# Editing a nanobody against an alphaproteobacterial GTPase

The target is a GTPase from Alphaproteobacteria: MTSFVHLIEGDSAEARRARIADLARSSRNPPLILTETGDVPCTPLDWLMGPGCTCCLPDSHPRQRLLRAASQPLAMRILIDAGPPAVADRIIAILRAMPVRLHISILGT

The starting nanobody, numbered sequentially rather than by an antibody scheme: EVQLVESGGGLVQPGGSLRLSCAASGSISNIFLSAWYRQAPGKGRELVAGILSSGYTGYADSVKGRFTISRDNAKNTLYLQMNSLRPEDTAVYYCAFLEKGGPLSPDNFYWGQGTLVTVSS

Backbone model:
Amino acid sequence: MTSFVHLIEGDSAEARRARIADLARSSRNPPLILTETGDVPCTPLDWLMGPGCTCCLPDSHPRQRLLRAASQPLAMRILIDAGPPAVADRIIAILRAMPVRLHISILGT
Amino acid sequence: EVQLVESGGGLVQPGGSLRLSCAASGSISNIFLSAWYRQAPGKGRELVAGILSSGYTGYADSVKGRFTISRDNAKNTLYLQMNSLRPEDTAVYYCAFLEKGGPLSPDNFYWGQGTLVTVSS
């Protein structure tokens, strides 16, 4: 099953948070939301830090959380606060290298 | 081999200020991201502030408006100005650099050893 990833990018953190909140409200299935404001907060910059091997990362790391979610038997909806375009571009490269099938949509703010 | 050394930590009263510095030893040729992380006892390491080579800065919500990250490219030194300090800012603060790799080499990341900041009355 292919998981659906929405990367929300833009220069304004407030605008990105508002867009993510809107997308989360319109979903019939609760998405996995990877932002600063959850029980396990992560920032766009956290995606870039740490060793390249995902298996060596803690369970709270956004790469690890995404890999676990996308490895489930049922398709997942995943919302990512991807930060400004330069950070988002690096996150996209990380996602495309992951050993899971992802459909990636990039949403501007 | 690159080593990062943090300094400027210490004990300070609530409402006080500190300035952290992070100096790199050795050669770092293409820094894409410089960042401060912190780790309180019993908690995970969390981002405090980051600065991209483009000049873009990002801050954790808990420090926004109180902390300022900056970099002196000539000295290859990263700074964190911490104002209006609170007891919940007590942590070991780590600097981190991400060196952008070339076409045939991976990116490298580096962590410092940490400097303790204690905010207590």
């Amino acid at each position: 099953m292919t998981s659906f990833v929405h990367l929300i990018e833009g220069d304004s953190a407030e605008a990105r948070r508002a867009r993510i909140a809107d997308l989360a409200r319109s979903s019939r299935n609760p998405p996995l939301i990877l932002t600063e404001t959850g029980d396990v907060p992560c920032t766009p910059l956290d995606w870039l830090m740490g060793p390249g091997c995902t298996c060596c990362l803690p369970d709270s790391h956004p790469r690890q959380r995404l890999l676990r979610a996308a490895s489930q038997p049922l398709a997942m909806r995943i919302l990512i606060d991807a930060g400004p375009p330069a950070v988002a571009d690096r996150i996209i490269a990380i996602l495309r290298a992951m050993p899971v099938r992802l459909h990636i949509s990039i949403l501007g703010t | 081999e690159v080593q990062l050394v943090e300094s400027g930590g210490g004990l300070v009263q609530p409402g006080g200020s500190l300035r952290l510095s992070c100096a790199a030893s050795g050669s770092i040729s293409n820094i894409f991201l410089s960042a401060w992380y912190r780790q309180a006892p019993g908690k995970g390491r969390e981002l405090v502030a980051g600065i991209l080579s483009s000049g873009y800065t990002g801050y954790a919500d808990s420090v926004k408006g109180r902390f300022t990250i900056s970099r002196d490219n000539a000295k290859n030194t990263l700074y964190l100005q911490m104002n209006s300090l609170r007891p919940e800012d007590t942590a070991v603060y780590y600097c981190a650099f991400l060196e952008k790799g070339g076409p045939l080499s991976p990116d490298n990341f580096y962590w410092g050893q940490g400097t303790l900041v204690t905010v207590s009355s």

All structures and outcomes here come from computation, and none from measurement.

## Round 1: Asp107→Glu

Asp107, in the binder's CDR3, forms a salt bridge with the target's Arg90. Glutamate keeps the charge and adds a methylene group.

The variant ranks worse than the starting design, which remains the running best. Glu107 cannot be placed reliably in the model, so its contacts offer no explanation. Evidently, keeping the charge is not enough.

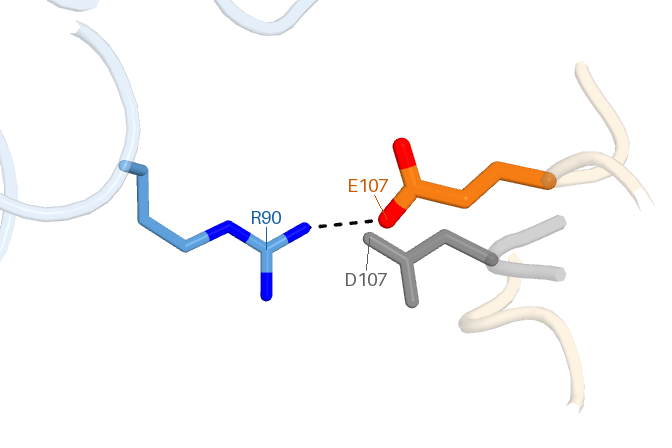
Asp107→Glu beside the target's Arg90, with the old side chain in gray, the new one in orange and the target in blue. Each close-up shows one of several predicted models, with close polar atoms joined by dashes; the text follows the consensus of the predictions, so the two can differ.

## Round 2: Gly58→Met

Gly58 in CDR2 has no side chain and makes no consistent contact with the target. Methionine puts a long, flexible, nonpolar chain there.

This design comes out ahead in the prediction and becomes the running best. Met58 lies against the target's Pro44 and Leu45, probably covering a hydrophobic patch of helix that glycine leaves open.

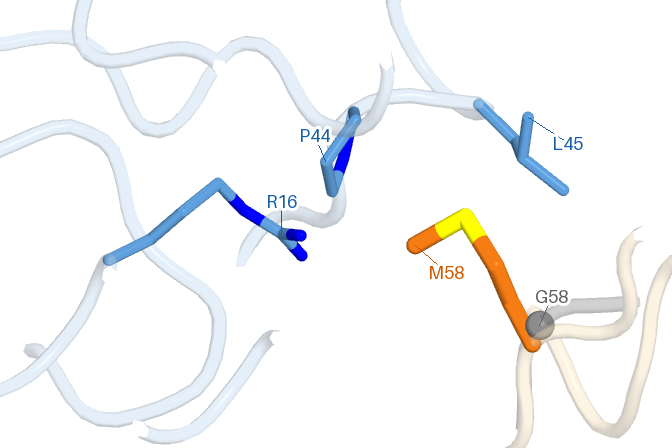
Gly58→Met with the target's Arg16, Pro44 and Leu45.

## Round 3: Met58→Gly and Lys100→Glu

Met58, resting on the target's Pro44 and Leu45, returns to glycine. Meanwhile CDR3's Lys100, whose positive charge sits near that of the target's Arg90, becomes glutamate.

The pair ranks worse than the running best and is dropped. Glu100 meets Arg90 in a salt bridge, while Gly58 only grazes Leu45. Given round 2, losing methionine is the likely cost, and the effect of the charge reversal alone remains unknown.

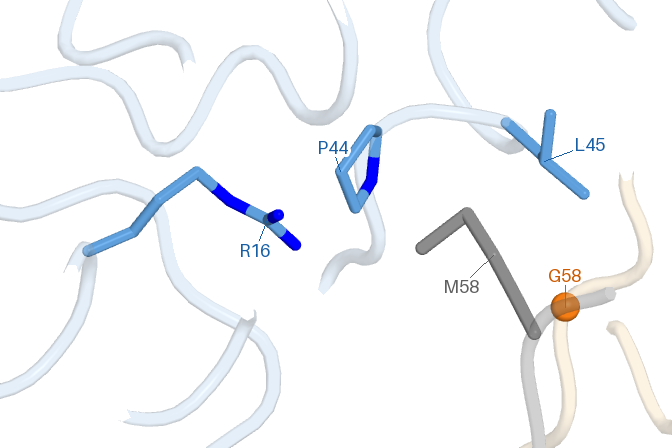
Met58→Gly with the target's Arg16, Pro44 and Leu45.

## Round 4: Met58→Asn

Asparagine, shorter and polar, replaces the methionine that covers the target's Pro44 and Leu45.

The prediction puts this variant behind, so Met58 stays. Asn58 makes only glancing contact with the target's Glu36, Thr43 and Leu45. A short amide seems a poor match for this nonpolar patch.

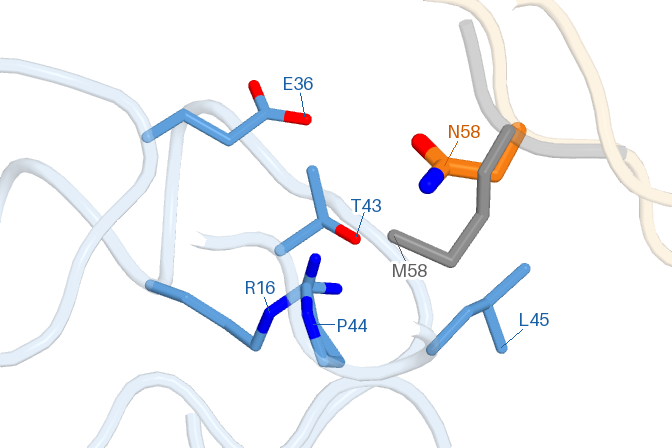
Met58→Asn with the target's Arg16, Glu36, Thr43, Pro44 and Leu45.

## Round 5: Leu98→Phe

Leu98 in CDR3 leans on the target's Leu48. Phenylalanine is also hydrophobic, but larger and flatter.

The design ranks worse, and leucine is kept. Phe98 still meets Leu48, so the contacts do not explain the decline. The ring may be too bulky to sit comfortably here.

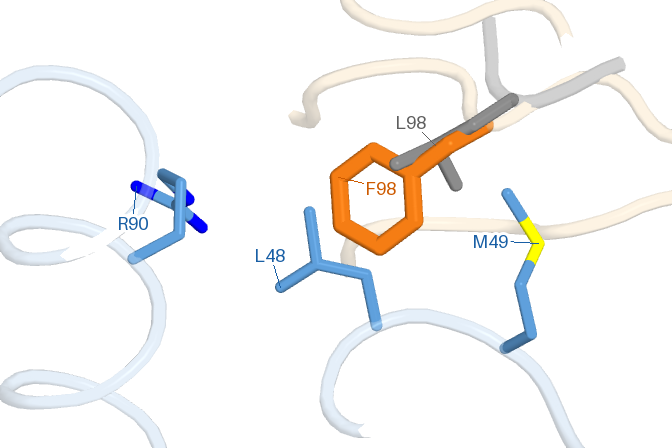
Leu98→Phe near the target's Leu48, Met49 and Arg90.

## Round 6: Phe109→Tyr

CDR3's Phe109 lies over Met49 and Gly50 in a target loop. Tyrosine adds a hydroxyl to the ring.

The result is roughly a tie, leaving the running best unchanged. Tyr109 sits against the target's Gly50 and Pro51, apparently trading one contact along the loop for another of similar worth.

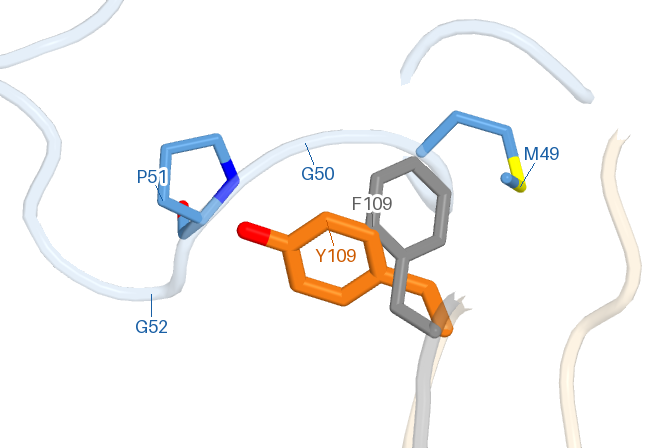
Phe109→Tyr along the target's Met49, Gly50, Pro51 and Gly52.

## Round 7: Met58→Leu and Tyr59→Arg

In CDR2, leucine replaces Met58, which contacts the target's Pro44 and Leu45. Arginine replaces Tyr59, which just brushes the target's Glu36.

Together they come out behind, and neither is kept. Leu58 holds Leu45 but misses Pro44, and Arg59 only brushes Glu36 despite their opposite charges. Leucine's shorter reach is a plausible cause, although the two edits cannot be separated.

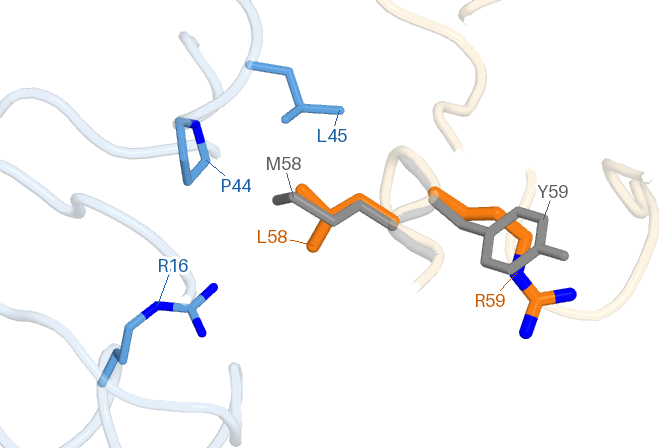
Met58→Leu and Tyr59→Arg with the target's Arg16, Pro44 and Leu45.

## Round 8: Phe109→Asp

The ring of Phe109, lying on the target's Met49 and Gly50, gives way to a small, negatively charged side chain.

The variant ranks better and takes over as the running best. Asp109 still contacts Met49 and hydrogen-bonds to the backbone of the target's Gly50, while the binder's Leu98 now also reaches Met49. Loops often leave backbone NH groups free, and a carboxylate may use one better than either aromatic side chain can.

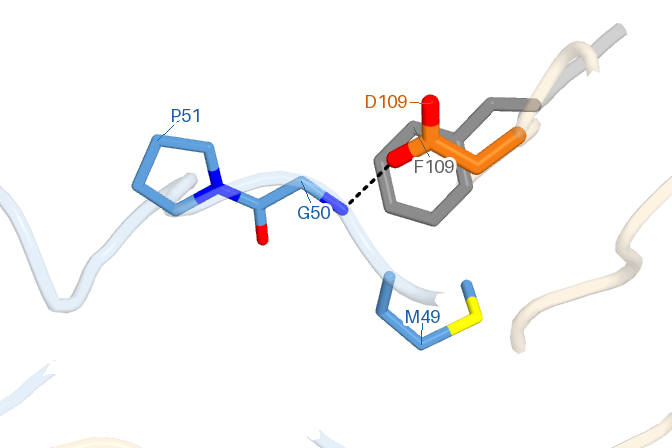
Phe109→Asp beside the target's Met49, Gly50 and Pro51.

## Round 9: Asp107→Tyr

Asp107, the salt-bridge partner of the target's Arg90, becomes a large, neutral tyrosine.

This edit falls behind in the prediction and is discarded. Tyr107 finds no lasting contact with the target. The binder's Lys100 no longer has its charge near Arg90, but any relief from repulsion seems too small to repay the lost salt bridge.

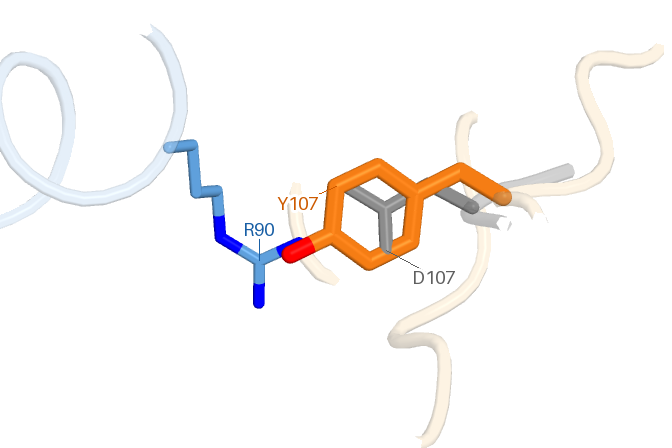
Asp107→Tyr with the target's Arg90.

## Round 10: Leu33→Tyr

Leu33 in CDR1 nestles against Leu45 and Leu48 on a target helix. Tyrosine brings more bulk and a polar tip.

The design ranks far worse, so Leu33 stays. Tyr33 touches both leucines and the target's Met49, which the binder's Ala96 now also meets. However, the framework's Tyr37 loses its hydrogen bond to the target's Asp46. The ring probably shifts the fit around the helix, a reminder that added contacts can accompany a poorer interface.

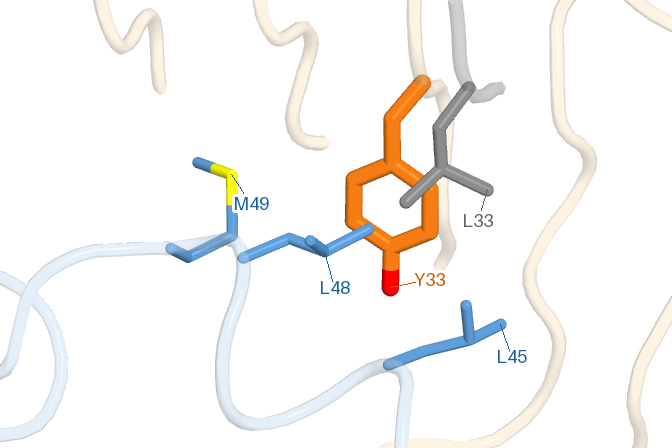
Leu33→Tyr with the target's Leu45, Leu48 and Met49.

## Round 11: Tyr56→Trp and Phe97→Ile

Tyr56 in CDR2 rests on the target's Pro84 and hydrogen-bonds to the backbone of its Asp11, while Phe97 in CDR3 skims the target's Met49. They become tryptophan and isoleucine, respectively.

The combination comes out ahead, and both edits join the running best. Trp56 keeps Pro84 without the hydrogen bond, Ile97 has no regular target contact, and the binder's Met58 extends to the target's Thr43. A broader ring may suit the proline, or isoleucine may help CDR3 settle, but neither edit can be credited alone.

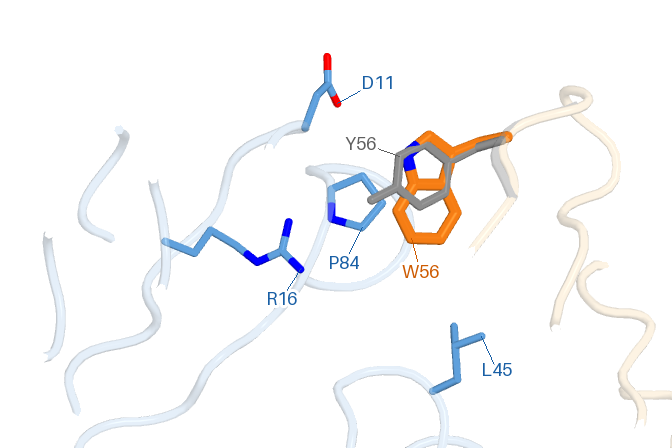
Tyr56→Trp with the target's Asp11, Arg16, Leu45 and Pro84.

## Round 12: Ser105→Gly

Ser105 in CDR3 makes no persistent contact with the target. Glycine removes its side chain and frees the backbone.

The ranking hardly moves, and serine is retained. Gly105 likewise stays off the target, which probably explains the tolerance. The binder's Lys100 stops leaning on the target's Arg90, at no evident cost.

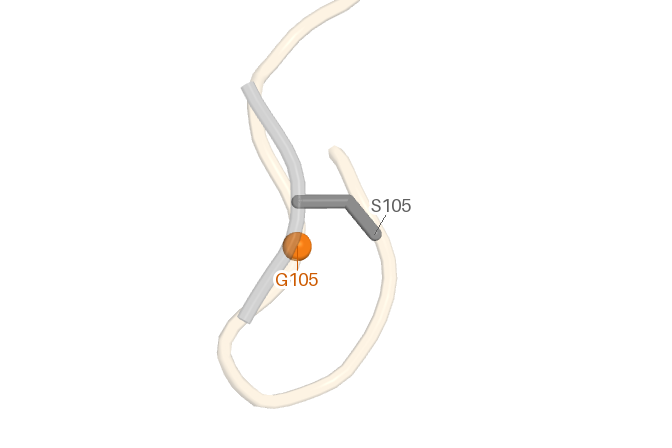
Ser105→Gly, with no target residue near enough to be drawn.

## Round 13: Gly50→Ser

The binder's own Gly50, in CDR2, lightly touches the target's Leu45. Serine adds a small polar side chain.

The variant lands far behind the running best and is set aside. Ser50 presses on Leu45, and the binder's Asp109 shifts from the target's Met49 to the neighboring glycine. There may be so little room beside Leu45 that even serine displaces the binder.

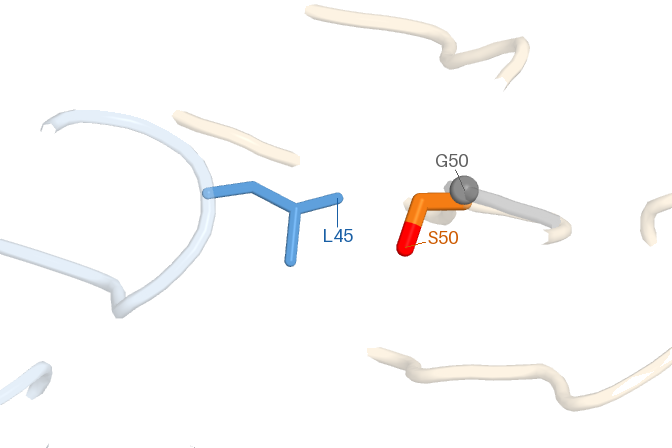
The binder's Gly50→Ser next to the target's Leu45.

## Round 14: Phe32→Pro

Phe32 in CDR1 spans the target's Leu48, Ala86 and Arg90. Proline is much smaller and restricts the backbone.

The prediction ranks this design far worse, and Phe32 is kept. Pro32 reaches only Arg90, and the binder's Lys100 no longer rests against that arginine. The aromatic ring likely matters because it bridges two helical stretches of the target, though proline may also distort CDR1.

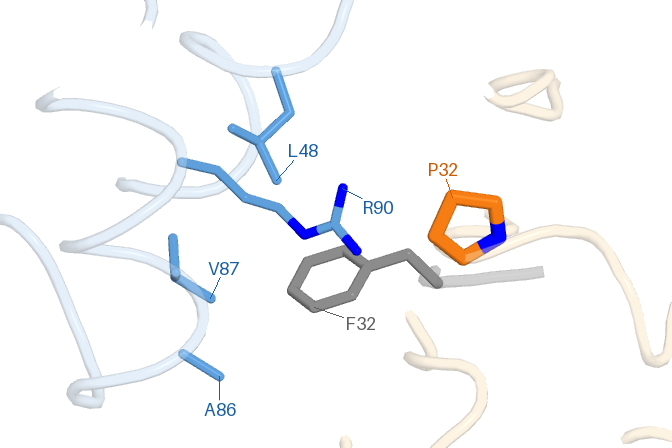
Phe32→Pro among the target's Leu48, Ala86, Val87 and Arg90.

## Round 15: Leu52→Val

Leu52 in CDR2 sits against the target's Val87. Valine is similarly nonpolar but one carbon smaller.

The two designs rank about level, so the running best keeps leucine. Val52 only skims the target's Leu45 and Val87, while the binder's Leu33 gains the target's Met49. Either close contact with Val87 contributes little, or the gain nearby offsets its loss.

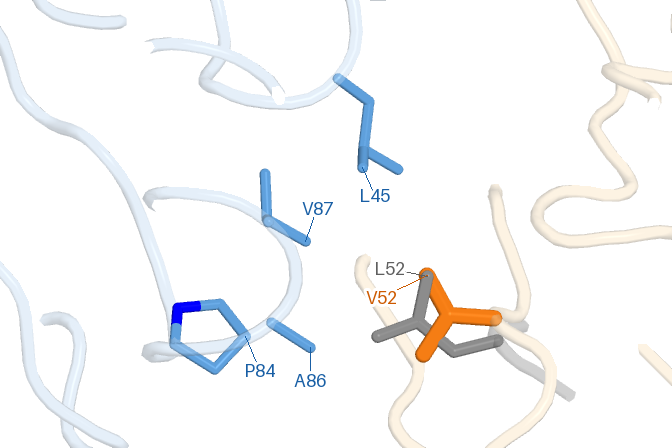
Leu52→Val with the target's Leu45, Pro84, Ala86 and Val87.

## Round 16: Leu98→Gly

Glycine removes the side chain with which the binder's Leu98 contacts the target's Leu48.

This variant comes out behind and is not carried forward. Gly98 merely grazes the target's Met49. The binder's Leu33 and Ala96 pick up Met49, but its Phe32 loses the target's Ala86. The edit probably leaves a gap beside Leu48 that these adjustments cannot make good.

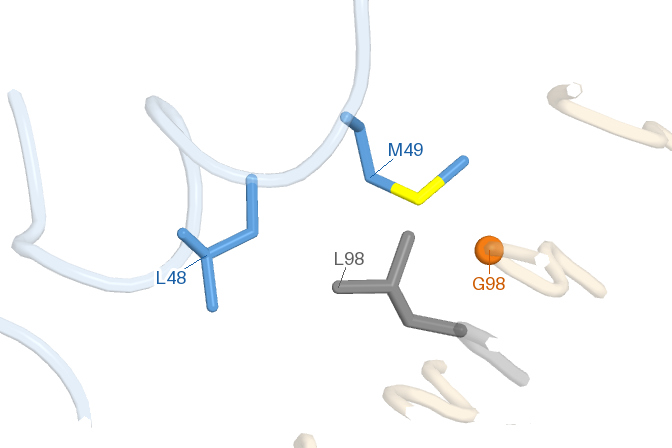
Leu98→Gly near the target's Leu48 and Met49.

## Round 17: Asp107→Phe

Phenylalanine puts an uncharged ring where Asp107 pairs with the target's Arg90.

A worse ranking follows, and aspartate stays. Phe107 has no stable partner on the target, and the binder's Lys100 comes away from Arg90. As with tyrosine, the missing salt bridge is the likely cost, while the glutamate result suggests that length matters as well as charge.

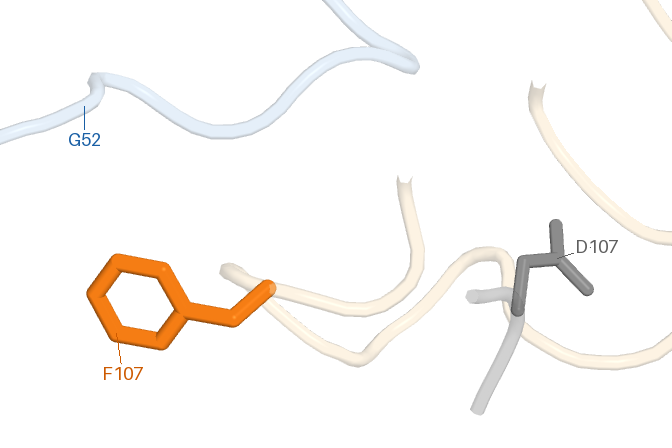
Asp107→Phe with the target's Gly52, the old binder superimposed on the new pose.

## Round 18: Leu98→His

Leu98, in contact with the target's Leu48, becomes histidine, a compact polar ring.

The prediction is essentially a draw, and Leu98 remains. His98 keeps the Leu48 contact and hydrogen-bonds to that residue's backbone, while the binder's Ala96 gains the target's Met49. Since phenylalanine and glycine both rank worse, moderate size seems to matter more here than strict hydrophobicity.

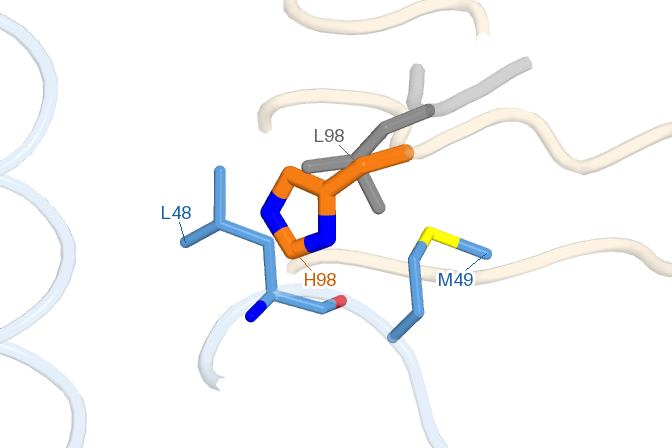
Leu98→His near the target's Leu48 and Met49.

## Round 19: Gly50→Asn

Asparagine adds an amide side chain at the binder's Gly50, which makes only faint contact with the target's Leu45.

The design comes out far behind, and glycine stays. The model gives no trustworthy placement for Asn50, so its contacts cannot be read. Alongside the serine result, this suggests that the position has little room for a side chain, at least a polar one.

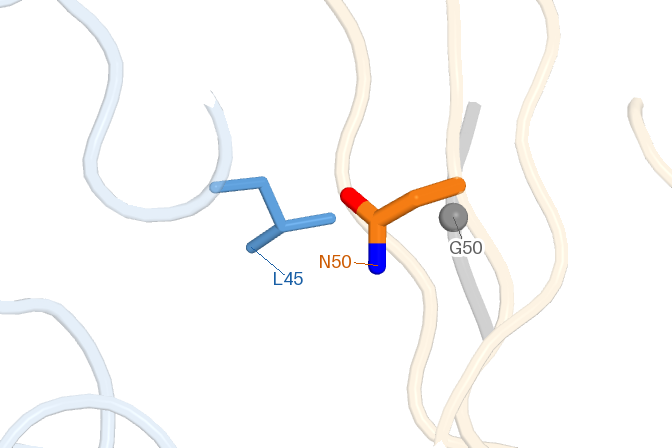
The binder's Gly50→Asn with the target's Leu45.

## The final design: Tyr56→Trp, Gly58→Met, Phe97→Ile and Phe109→Asp

The best design overall is the one reached in round 11: EVQLVESGGGLVQPGGSLRLSCAASGSISNIFLSAWYRQAPGKGRELVAGILSSGWTMYADSVKGRFTISRDNAKNTLYLQMNSLRPEDTAVYYCAILEKGGPLSPDNDYWGQGTLVTVSS

It ranks far better than the starting nanobody, and its interface is predicted with moderate confidence.

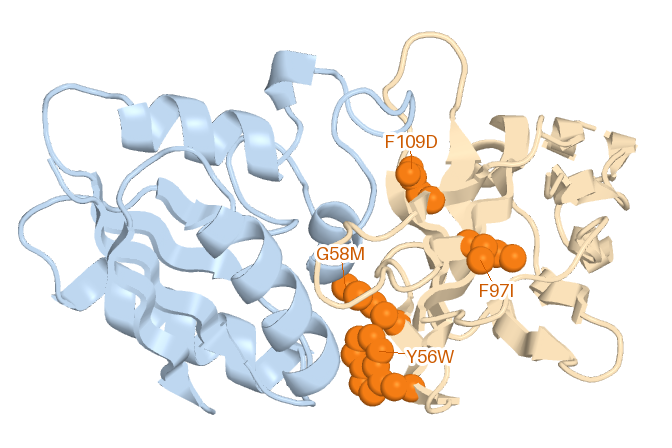
The whole final complex, with the target in pale blue, the binder in pale orange and the side chains that differ from the start as orange spheres.

## What this target wants from a binder

The predictions favor closely fitted, nonpolar cover for the target's stretch from Thr43 to Met49. A long, flexible methionine at binder position 58 covers Thr43, Pro44 and Leu45. The binder's Leu33 also meets Leu45, and its aromatic Phe32 links the target's Leu48 to Ala86 and Arg90. Binder position 98 does best with a medium-sized leucine or histidine against Leu48.

Around this core, the predictions prefer aspartate at binder position 107, paired with the target's Arg90, and at 109, beside the target's Met49, although the backbone hydrogen bond of round 8 is not evident in the final model. Trp56, on the target's Pro84, is supported only together with the binder's Ile97.

The framework contributes too, though no edit tests it. Its Tyr37 hydrogen-bonds to the target's Asp46, Leu47 covers the target's Thr43 and Leu45, Asp61 pairs with the target's Arg17, and Trp111 lies against the target's Met49, Cys53 and Cys55.

The binder edits to avoid most are serine or asparagine in place of Gly50, tyrosine at 33 and proline at 32. Replacing Asp107, shortening Met58, or putting glycine or phenylalanine at 98 is also disfavored. Throughout, the predictions favor side chains that fit the available space over those that simply add contacts.